Replacing residues in a nanobody that faces a HEPN domain-containing protein

The target is a HEPN domain-containing protein from the TACK group.

Target sequence: MLDYNEFDRWFKSAKLTLESAKHDVSGGFYNWACFKSQQAAEFAVKAYFYGIGQPKTGHTISSLLNLLNAPQDLIDKAKYLDKLYVPTRYPDVWEEETPAYYYTKKEAEEAIKYAEEIIKYVEELWRMLSQKEKEREER

Starting nanobody: QVQLQESGGGLVQAGGSLRLSCAVSGISVDDVVMYWYRQAPGKQRELVAIIIGIQLPQYADSAKGRFTISRDNTKNTVYLQMDNLKPEDTAVYYCNALRDGVHYWGQGTQVTVSS

A model of the two together, with the target as the first chain:
């Protein structure tokens, strides 16, 4: 039985996070845009797992996509995003350098593009699963 | 229509605390990116804190460890708890909602921290 409310909660958060990342690019905050792009994709993939009642932990998007048998090109894009994760358990990551100094506009735009592709993939996967579930229930 | 109203500002001694509120109408706080900004006299508006969906809040370096952003969905309100206030925190504080590329701003609330 699918949990549509849990999927929608996580997936809405993914889309809002990506919107905030795009805003960060406009403001020149490329480090925040990169981090939020990683978070957006992670939330989207987790939305699928929460929707099927199999919640996952961790922050490695590529591992989660591999569990879904995602195309290798998408897994490779997820590996790019995995490098951008800034764990909340390591609060000192920011202390030595300003994060904007480490990241370029091009890297932030690429991160956003990859996150959009992962979000689109999850949305389609969920749509197909939801349609199959409705057809099964109608029988 | 979407409206944001800040409250809770005032005069406080250094080391003290204030809690700011941002009451939101016309849209759910769950459906927007919520920000706190501040602007000191003669300075540019600067980001203080962000709360997005289920994500853990994010903070500017100047706010980390002292400020806490939170959300109460039943009151459709976002808060900024400010502890260990310093004179440098003196500013007008604004809440902001982002949805579909559109920013909605409150009118601001003054926070003044005296030494």
């Amino acid at each position: 039985m699918l949990d549509y409310n849990e999927f929608d909660r996580w997936f809405k958060s993914a889309k809002l996070t990506l919107e905030s990342a795009k805003h960060d690019v406009s403001g020149g905050f490329y480090n925040w845009a990169c981090f939020k792009s990683q978070q957006a994709a992670e939330f989207a993939v987790k939305a699928y797992f929460y929707g099927i009642g199999q919640p996952k932990t961790g922050h490695t998007i590529s591992s989660l996509l591999n569990l879904l048998n995602a195309p290798q090109d998408l897994i490779d894009k997820a590996k790019y995003l995995d490098k951008l994760y800034v764990p909340t358990r390591y609060p000192d990551v920011w202390e030595e350098e300003t994060p904007a100094y480490y990241y370029t506009k091009k890297e932030a735009e690429e991160a956003i593009k990859y996150a959009e592709e992962i979000i689109k993939y999850v949305e389609e996967l969920w749509r197909m699963l939801s349609q199959k579930e409705k057809e099964r229930e109608e029988r | 229509q979407v409206q944001l109203q800040e409250s809770g500002g005032g005069l406080v001694q250094a080391g003290g605390s204030l809690r700011l509120s941002c009451a939101v109408s016309g849209i759910s706080v769950d459906d927007v990116v919520m920000y706190w900004y501040r602007q000191a006299p003669g300075k540019q508006r600067e980001l203080v804190a962000i709360i997005i969906g289920i994500q853990l809040p994010q903070y500017a370096d100047s706010a980390k460890g002292r400020f806490t952003i939170s959300r109460d969905n039943t009151k459709n309100t976002v808060y900024l708890q400010m502890d260990n206030l310093k004179p440098e925190d003196t500013a007008v504080y604004y809440c902001n909602a982002l949805r579909d590329g559109v920013h909605y701003w409150g009118q601001g609330t003054q926070v003044t921290v005296s030494s």

The structures here are predictions, and each change in binding is a computational model's judgement of a predicted interface, not a laboratory measurement.

The first round makes the replacement Y59D. Tyr59, counting straight along the nanobody chain, sits in CDR2 and makes only slight contact with the target's Trp32. The change is predicted to weaken binding, so the starting design remains the parent. The model does not settle on a placement for Asp59 that can be trusted. A likely reason is that a small, charged side chain cannot replace an aromatic ring beside tryptophan.

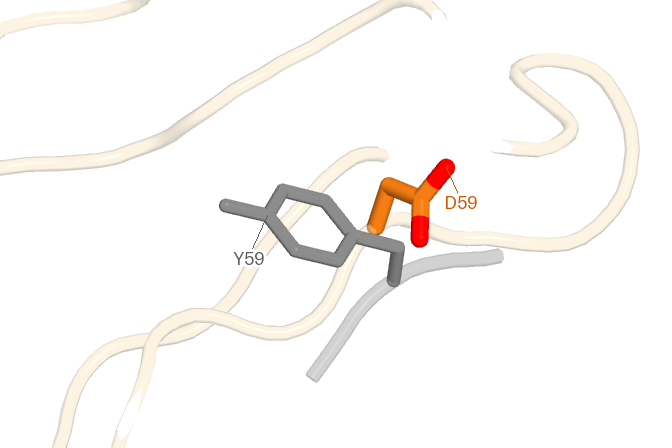
Y59D laid onto the earlier design's pose, with the old side chain in gray and the new one in orange; no target residue, which would be blue, is close enough to be drawn. In every panel, a dashed line is a polar contact in that particular model; the text follows the consensus of the predictions, so the two can differ.

Next comes Q55I/L56P, also in CDR2. In the parent, Gln55 rests against the target's Phe43, while Leu56 has no steady partner. Together the two replacements are expected to hurt, and neither is kept. Neither new side chain is placed reliably, so the contacts offer no explanation, and the round cannot say which replacement matters more.

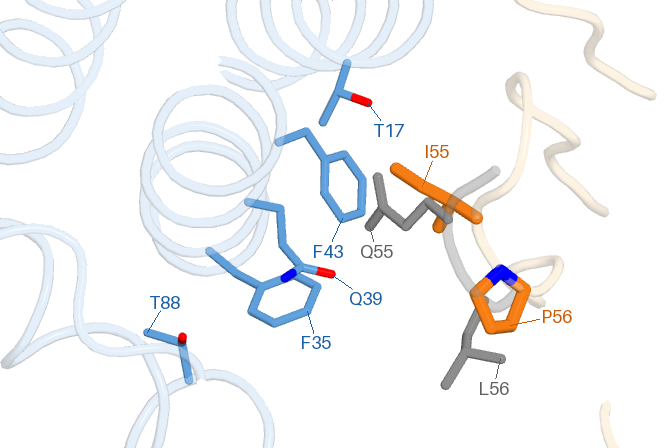
Q55I/L56P, with target residues including Phe35, Gln39 and Phe43.

The third round tries I54F. Ile54 lies in CDR2 against the target's Arg9, Trp10 and Ser13, and its backbone hydrogen-bonds to Ser13. Predicted binding stays about the same, and the parent is retained. Phe54 keeps all three neighbours and adds the target's Phe43, but the backbone hydrogen bond is no longer seen. The extra aromatic contact may roughly offset that loss.

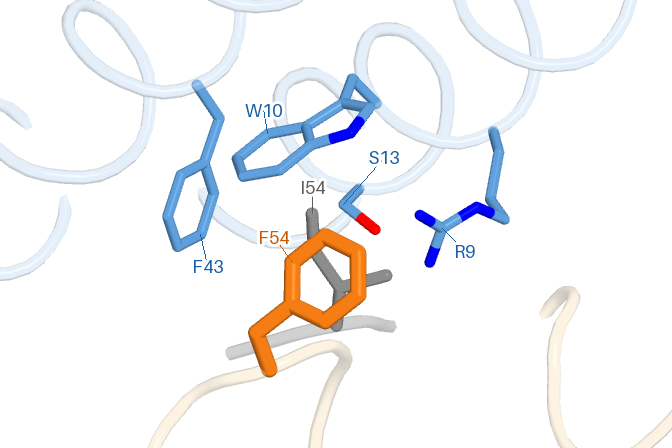
I54F, with target residues Arg9, Trp10, Ser13 and Phe43.

Another CDR2 pair follows: G53Q/Q55I. Gly53 only grazes the target's Ser13, and Gln55 again sits against Phe43. This pair is predicted to strengthen binding, and both replacements carry forward into a new parent. Gln53 now rests on Ser13, while Ile55 keeps Phe43 and reaches Trp94 as well. Probably a longer side chain at 53 and a greasier one at 55 add useful contact, though the round does not separate their effects.

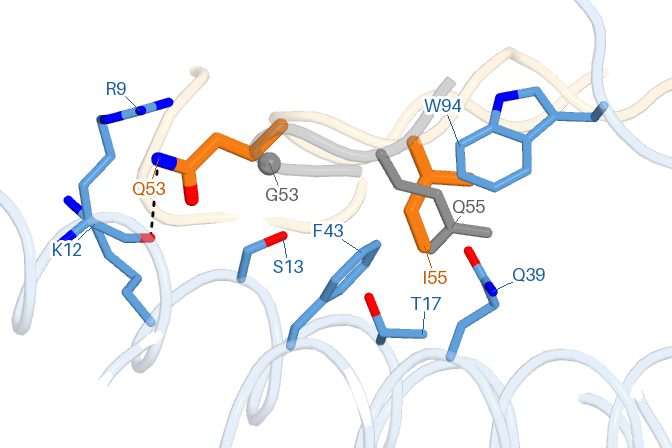
G53Q/Q55I, with target residues including Ser13, Phe43 and Trp94.

In the next round the replacement is L98M, in CDR3. Leu98 nestles against the target's Glu19 and His23. Methionine is expected to hurt, and Leu98 stays. The two side chains are both hydrophobic and similar in size, and Met98 has no dependable placement, so the contacts do not explain the result.

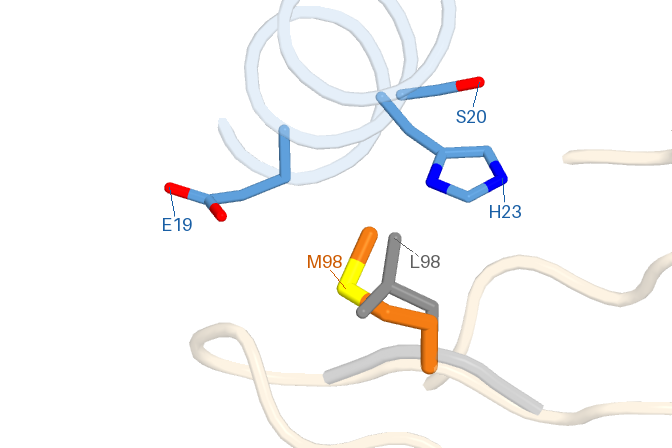
L98M, with target residues Glu19, Ser20 and His23.

D30W/I55V changes CDR1 and CDR2 at once. Asp30 lies at the edge of contact with the target's Lys12 and Leu16; Ile55 covers Phe43 and Trp94. The pair is predicted to weaken binding by a large margin, and the parent is unchanged. Neither new residue is placed with confidence. Losing a negative charge near Lys12 and trimming the hydrophobic side chain at 55 may both contribute, but their shares are unknown.

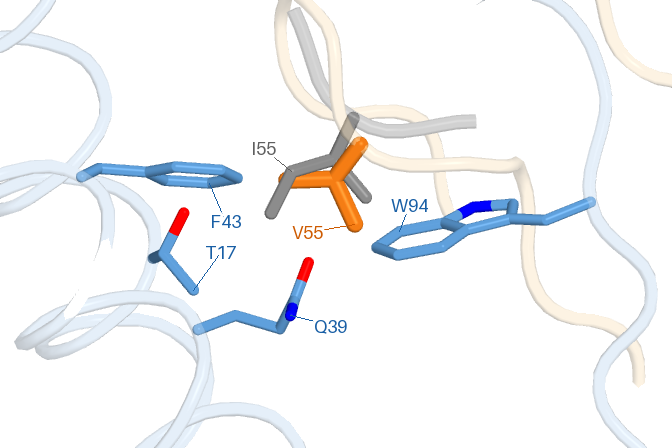
I55V, with target residues Thr17, Gln39, Phe43 and Trp94.

Q58G removes a side chain from CDR2. In the parent, Gln58 hydrogen-bonds to the target's Lys36. The replacement is expected to hurt badly, and Gln58 is kept. Glycine has no side chain with which to make that bond, which is the likeliest reason, although the model gives no firm position for the new residue.

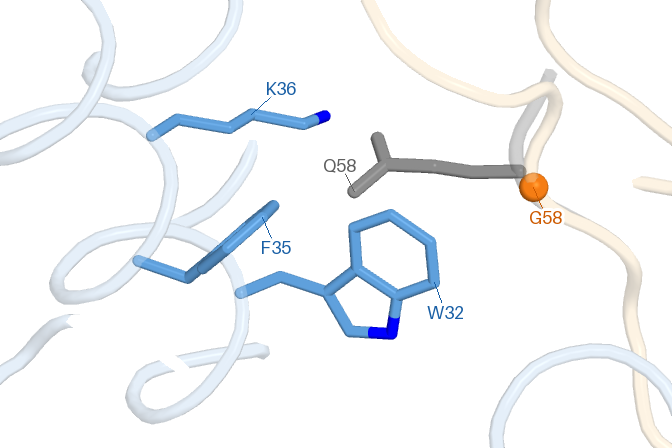
Q58G, with target residues Trp32, Phe35 and Lys36.

The same position changes again in Q58W/D100E. Gln58 still bonds to the target's Lys36, and in CDR3 the backbone of Asp100 hydrogen-bonds to Glu19, even though the two acidic side chains carry like charge. This round is predicted to weaken binding greatly, so both originals remain. Tryptophan is large but lacks glutamine's polar amide, which may cost the link to Lys36. Glu100 keeps the negative charge near Glu19, and its own effect cannot be isolated.

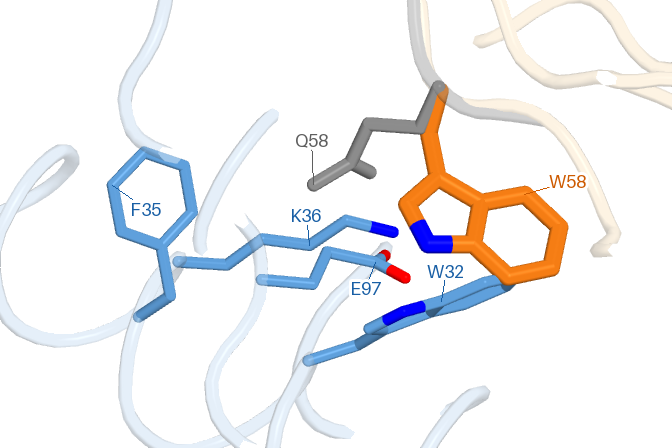
Q58W laid onto the earlier design's pose, with target residues Trp32, Phe35, Lys36 and Glu97.

With D30T, Asp30 is replaced on its own. It still only skims the target's Lys12 and Leu16 in the parent. Binding is predicted to weaken, and aspartate stays. Thr30 keeps the same two slight contacts, so what it touches is not the difference. The missing negative charge near positively charged Lys12 is a plausible cause.

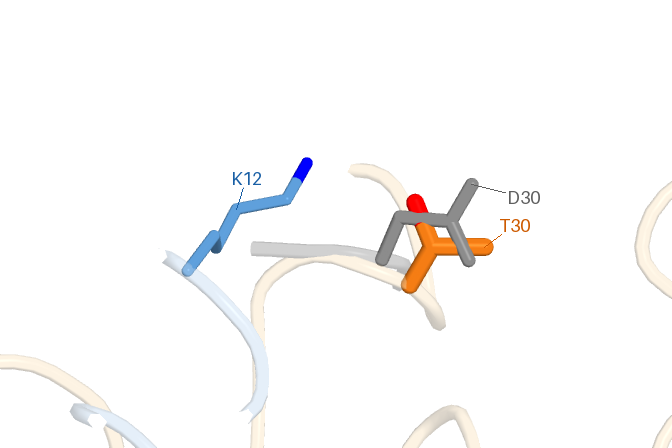
D30T, with the target's Lys12.

V33W/D100E pairs CDR1 with CDR3. Val33 fits against the target's Leu16 and Ser20, while Asp100 keeps its backbone bond to Glu19. The model expects a large loss of binding, and neither replacement is adopted. Neither side chain finds a trustworthy position. Tryptophan is much bulkier than valine and may be too large for this spot, but D100E comes with it, so the cause stays open.

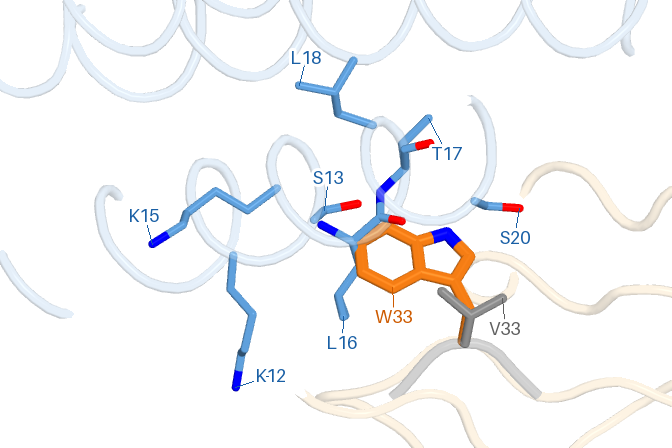
V33W laid onto the earlier design's pose, with target residues including Lys12, Leu16 and Ser20.

The next replacement, G101P, is in CDR3, where the backbone of Gly101 hydrogen-bonds to the target's Glu19. It is predicted to weaken binding severely, and glycine is retained. Proline's ring makes the backbone much more rigid than glycine's, so that bond is probably harder to form. No reliable placement of Pro101 is available to confirm this.

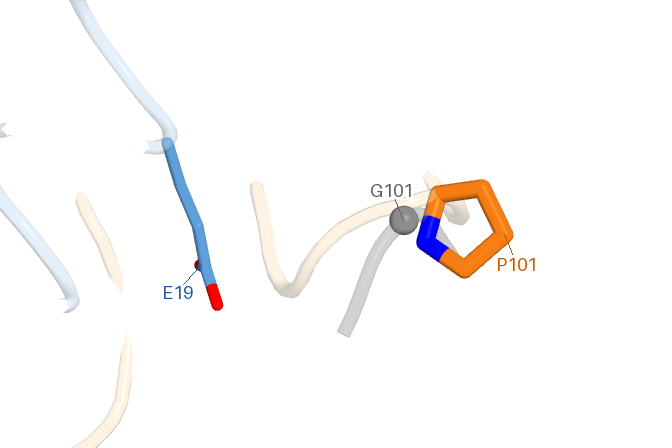
G101P, with the target's Glu19.

Q53G/Q58S returns position 53 to its starting residue and shortens position 58. In the parent, Gln53 rests on the target's Ser13 and Gln58 bonds to Lys36. Together the replacements are expected to hurt a great deal, and both glutamines stay. Each new side chain is smaller than the old one, so lost reach is a reasonable guess, but the round does not divide the damage between them.

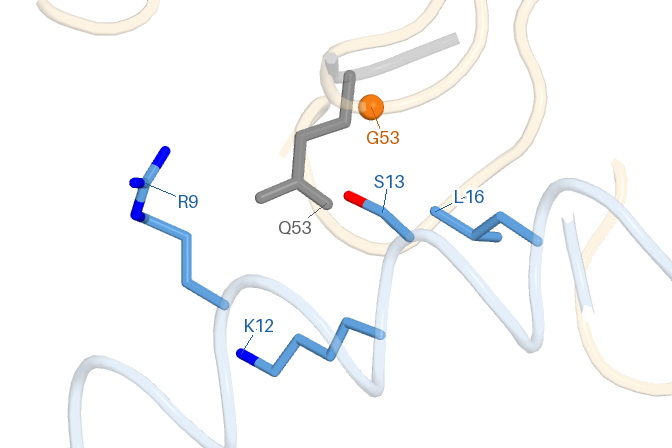
Q53G, with target residues Arg9, Lys12, Ser13 and Leu16.

D31R/Q53W puts a positive charge in CDR1 and a large aromatic ring in CDR2. Asp31 forms a salt bridge with the target's Lys12, and Gln53 lies on Ser13. Predicted binding falls sharply, and the parent stands. Arginine would set like charge against Lys12, which probably hurts. The contribution of Trp53 is unclear, and neither residue is modelled in a dependable position.

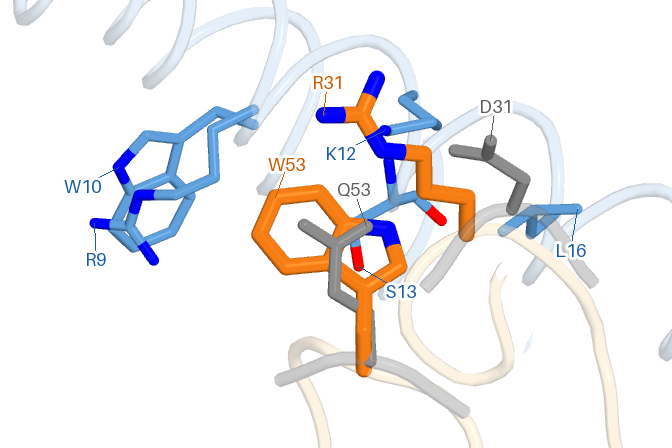
D31R/Q53W laid onto the earlier design's pose, with target residues including Trp10, Lys12 and Ser13.

D30I tests a hydrophobic side chain where Asp30 lightly touches the target's Lys12 and Leu16. The replacement is predicted to weaken binding, so Asp30 remains. As with threonine, the negative charge near Lys12 is gone, which may be the reason; the model does not place Ile30 firmly.

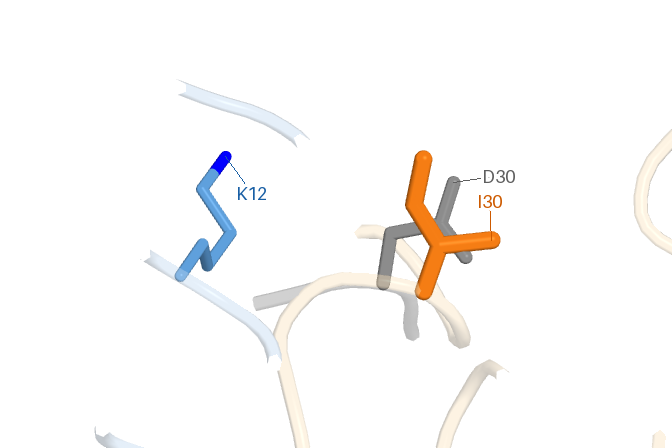
D30I, with the target's Lys12.

I52L is a subtle change in CDR2, since the two side chains contain the same atoms in a different branching pattern. Ile52 sits against the target's Leu16. The replacement is predicted to strengthen binding by a wide margin, and Leu52 joins the parent. It now rests on Thr17, and the binder's Leu47, in the framework, gains contact with Phe29. Meanwhile Tyr35 loses a hydrogen bond to Ser20. The new shape may let the surfaces fit better, but these modest shifts do not fully account for so large a gain.

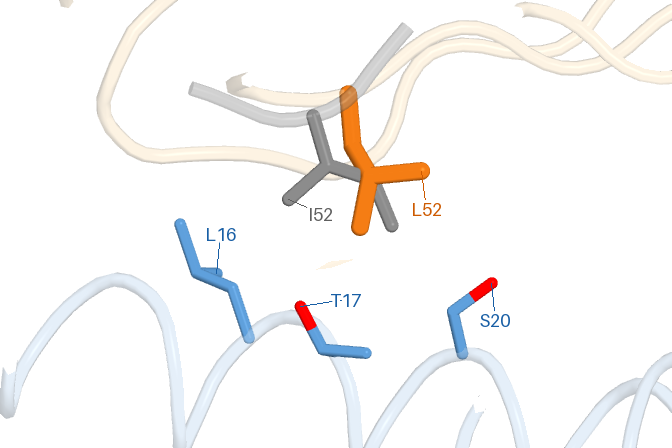
I52L, with target residues Leu16, Thr17 and Ser20.

D31M/L52T works from that new parent. Asp31 holds its salt bridge with the target's Lys12, and Leu52 covers Thr17. The pair is expected to hurt binding greatly, and neither replacement is kept. Methionine has no charge to pair with Lys12, and threonine is smaller and more polar than leucine. Either loss could matter, and the two are not tested apart.

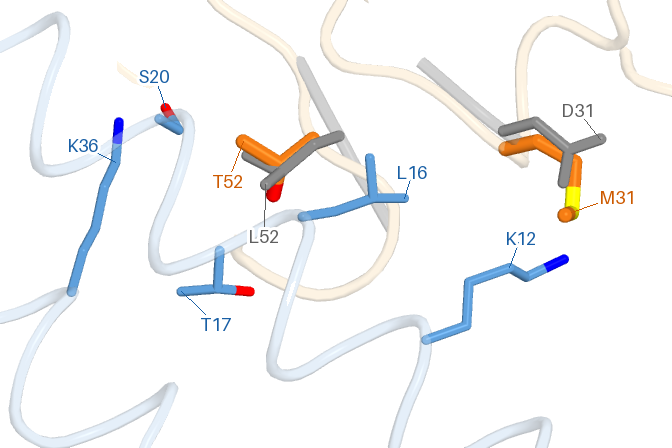
D31M/L52T laid onto the earlier design's pose, with target residues including Lys12, Leu16 and Thr17.

I54V/L98F alters two hydrophobic residues. Ile54 lies against the target's Ser13 and Phe43, and Leu98 against Glu19 and His23. Binding is predicted to weaken, and both originals stay. Val54 touches Trp10 and Phe43 but not Ser13; Phe98 keeps Glu19 but loses His23; and the backbone bond from Gly101 to Glu19 disappears. Poorer contact is the likely reason, though it cannot be assigned to one replacement.

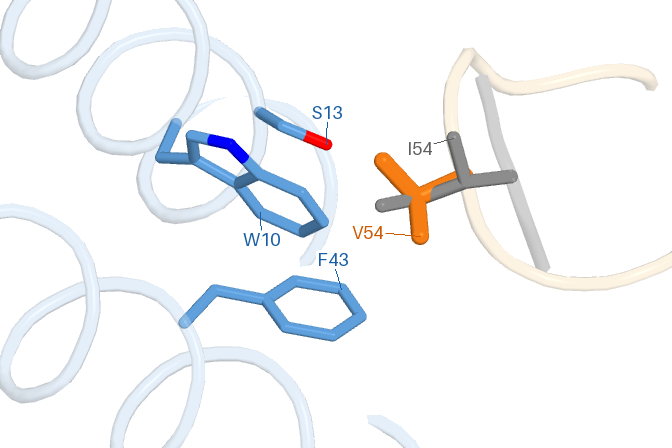
I54V, with target residues Trp10, Ser13 and Phe43.

L56P now appears alone, in a parent that already contains Gln53, Ile55 and Leu52. Leu56 makes only a passing contact with the target's Glu95. The replacement is predicted to strengthen binding, and Pro56 is carried forward. It settles against the target's Pro91, and Tyr35 regains its hydrogen bond to Ser20, while Gln53 gives up one to Ser13. Contact between two nonpolar rings probably suits this spot better than leucine beside an acid.

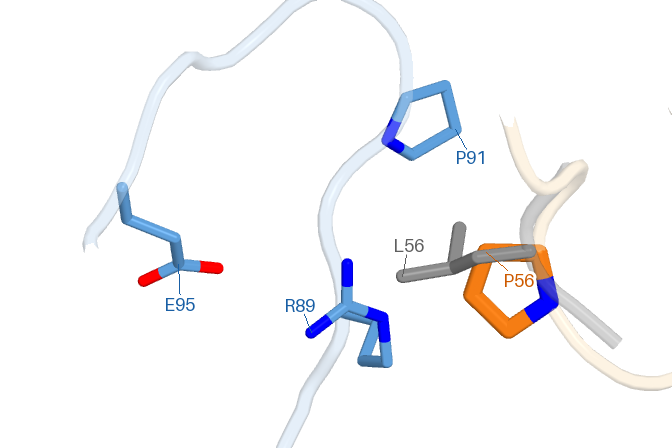
L56P, with target residues Arg89, Pro91 and Glu95.

The best design of all is this latest parent, which combines I52L, G53Q, Q55I and L56P and is predicted to bind far more strongly than the start.

Best design: QVQLQESGGGLVQAGGSLRLSCAVSGISVDDVVMYWYRQAPGKQRELVAIILQIIPPQYADSAKGRFTISRDNTKNTVYLQMDNLKPEDTAVYYCNALRDGVHYWGQGTQVTVSS

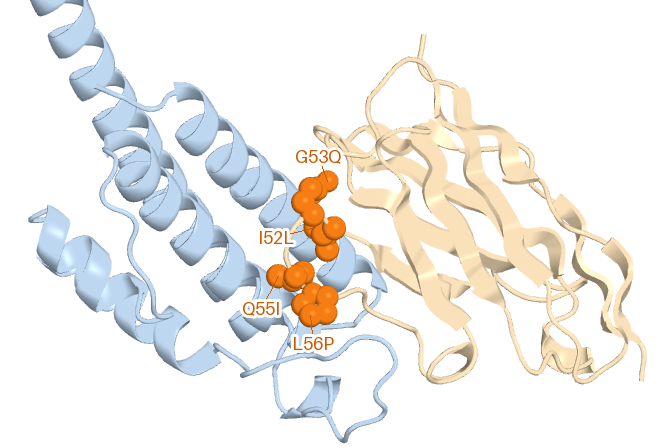
The whole final complex, with the target in pale blue, the nanobody in pale orange, and the side chains that differ from the start as orange spheres.

The predictions favor a binder that meets this target with acid at one edge, hydrophobic side chains through the middle, and a few well-placed polar contacts. In CDR1, positions 30 and 31 call for aspartate: in the final model both pair with the target's Lys12. Uncharged residues at 30 fare worse even when tested alone, while losses at 31 always come with a second change.

CDR2 carries all the gains. Position 52 favors leucine over isoleucine. Position 54 wants a sizeable hydrophobic side chain near Trp10, Ser13 and Phe43; phenylalanine does about as well as isoleucine there, and valine is doubtful. Glutamine at 53 and isoleucine at 55 help as a pair. Proline at 56 depends on its surroundings: it accompanies a loss in the starting design but a gain later, beside Pro91. Position 58 should stay glutamine, which reaches Lys36, and tyrosine is preferred to aspartate at 59.

In CDR3, leucine at 98 suits the area near Glu19 and His23 better than methionine, and glycine at 101 protects a backbone bond to Glu19 that proline appears to disrupt. Large aromatic residues at 33, 53 and 58 are best avoided, though each was tried only alongside another change. The same doubt covers glutamate at 100.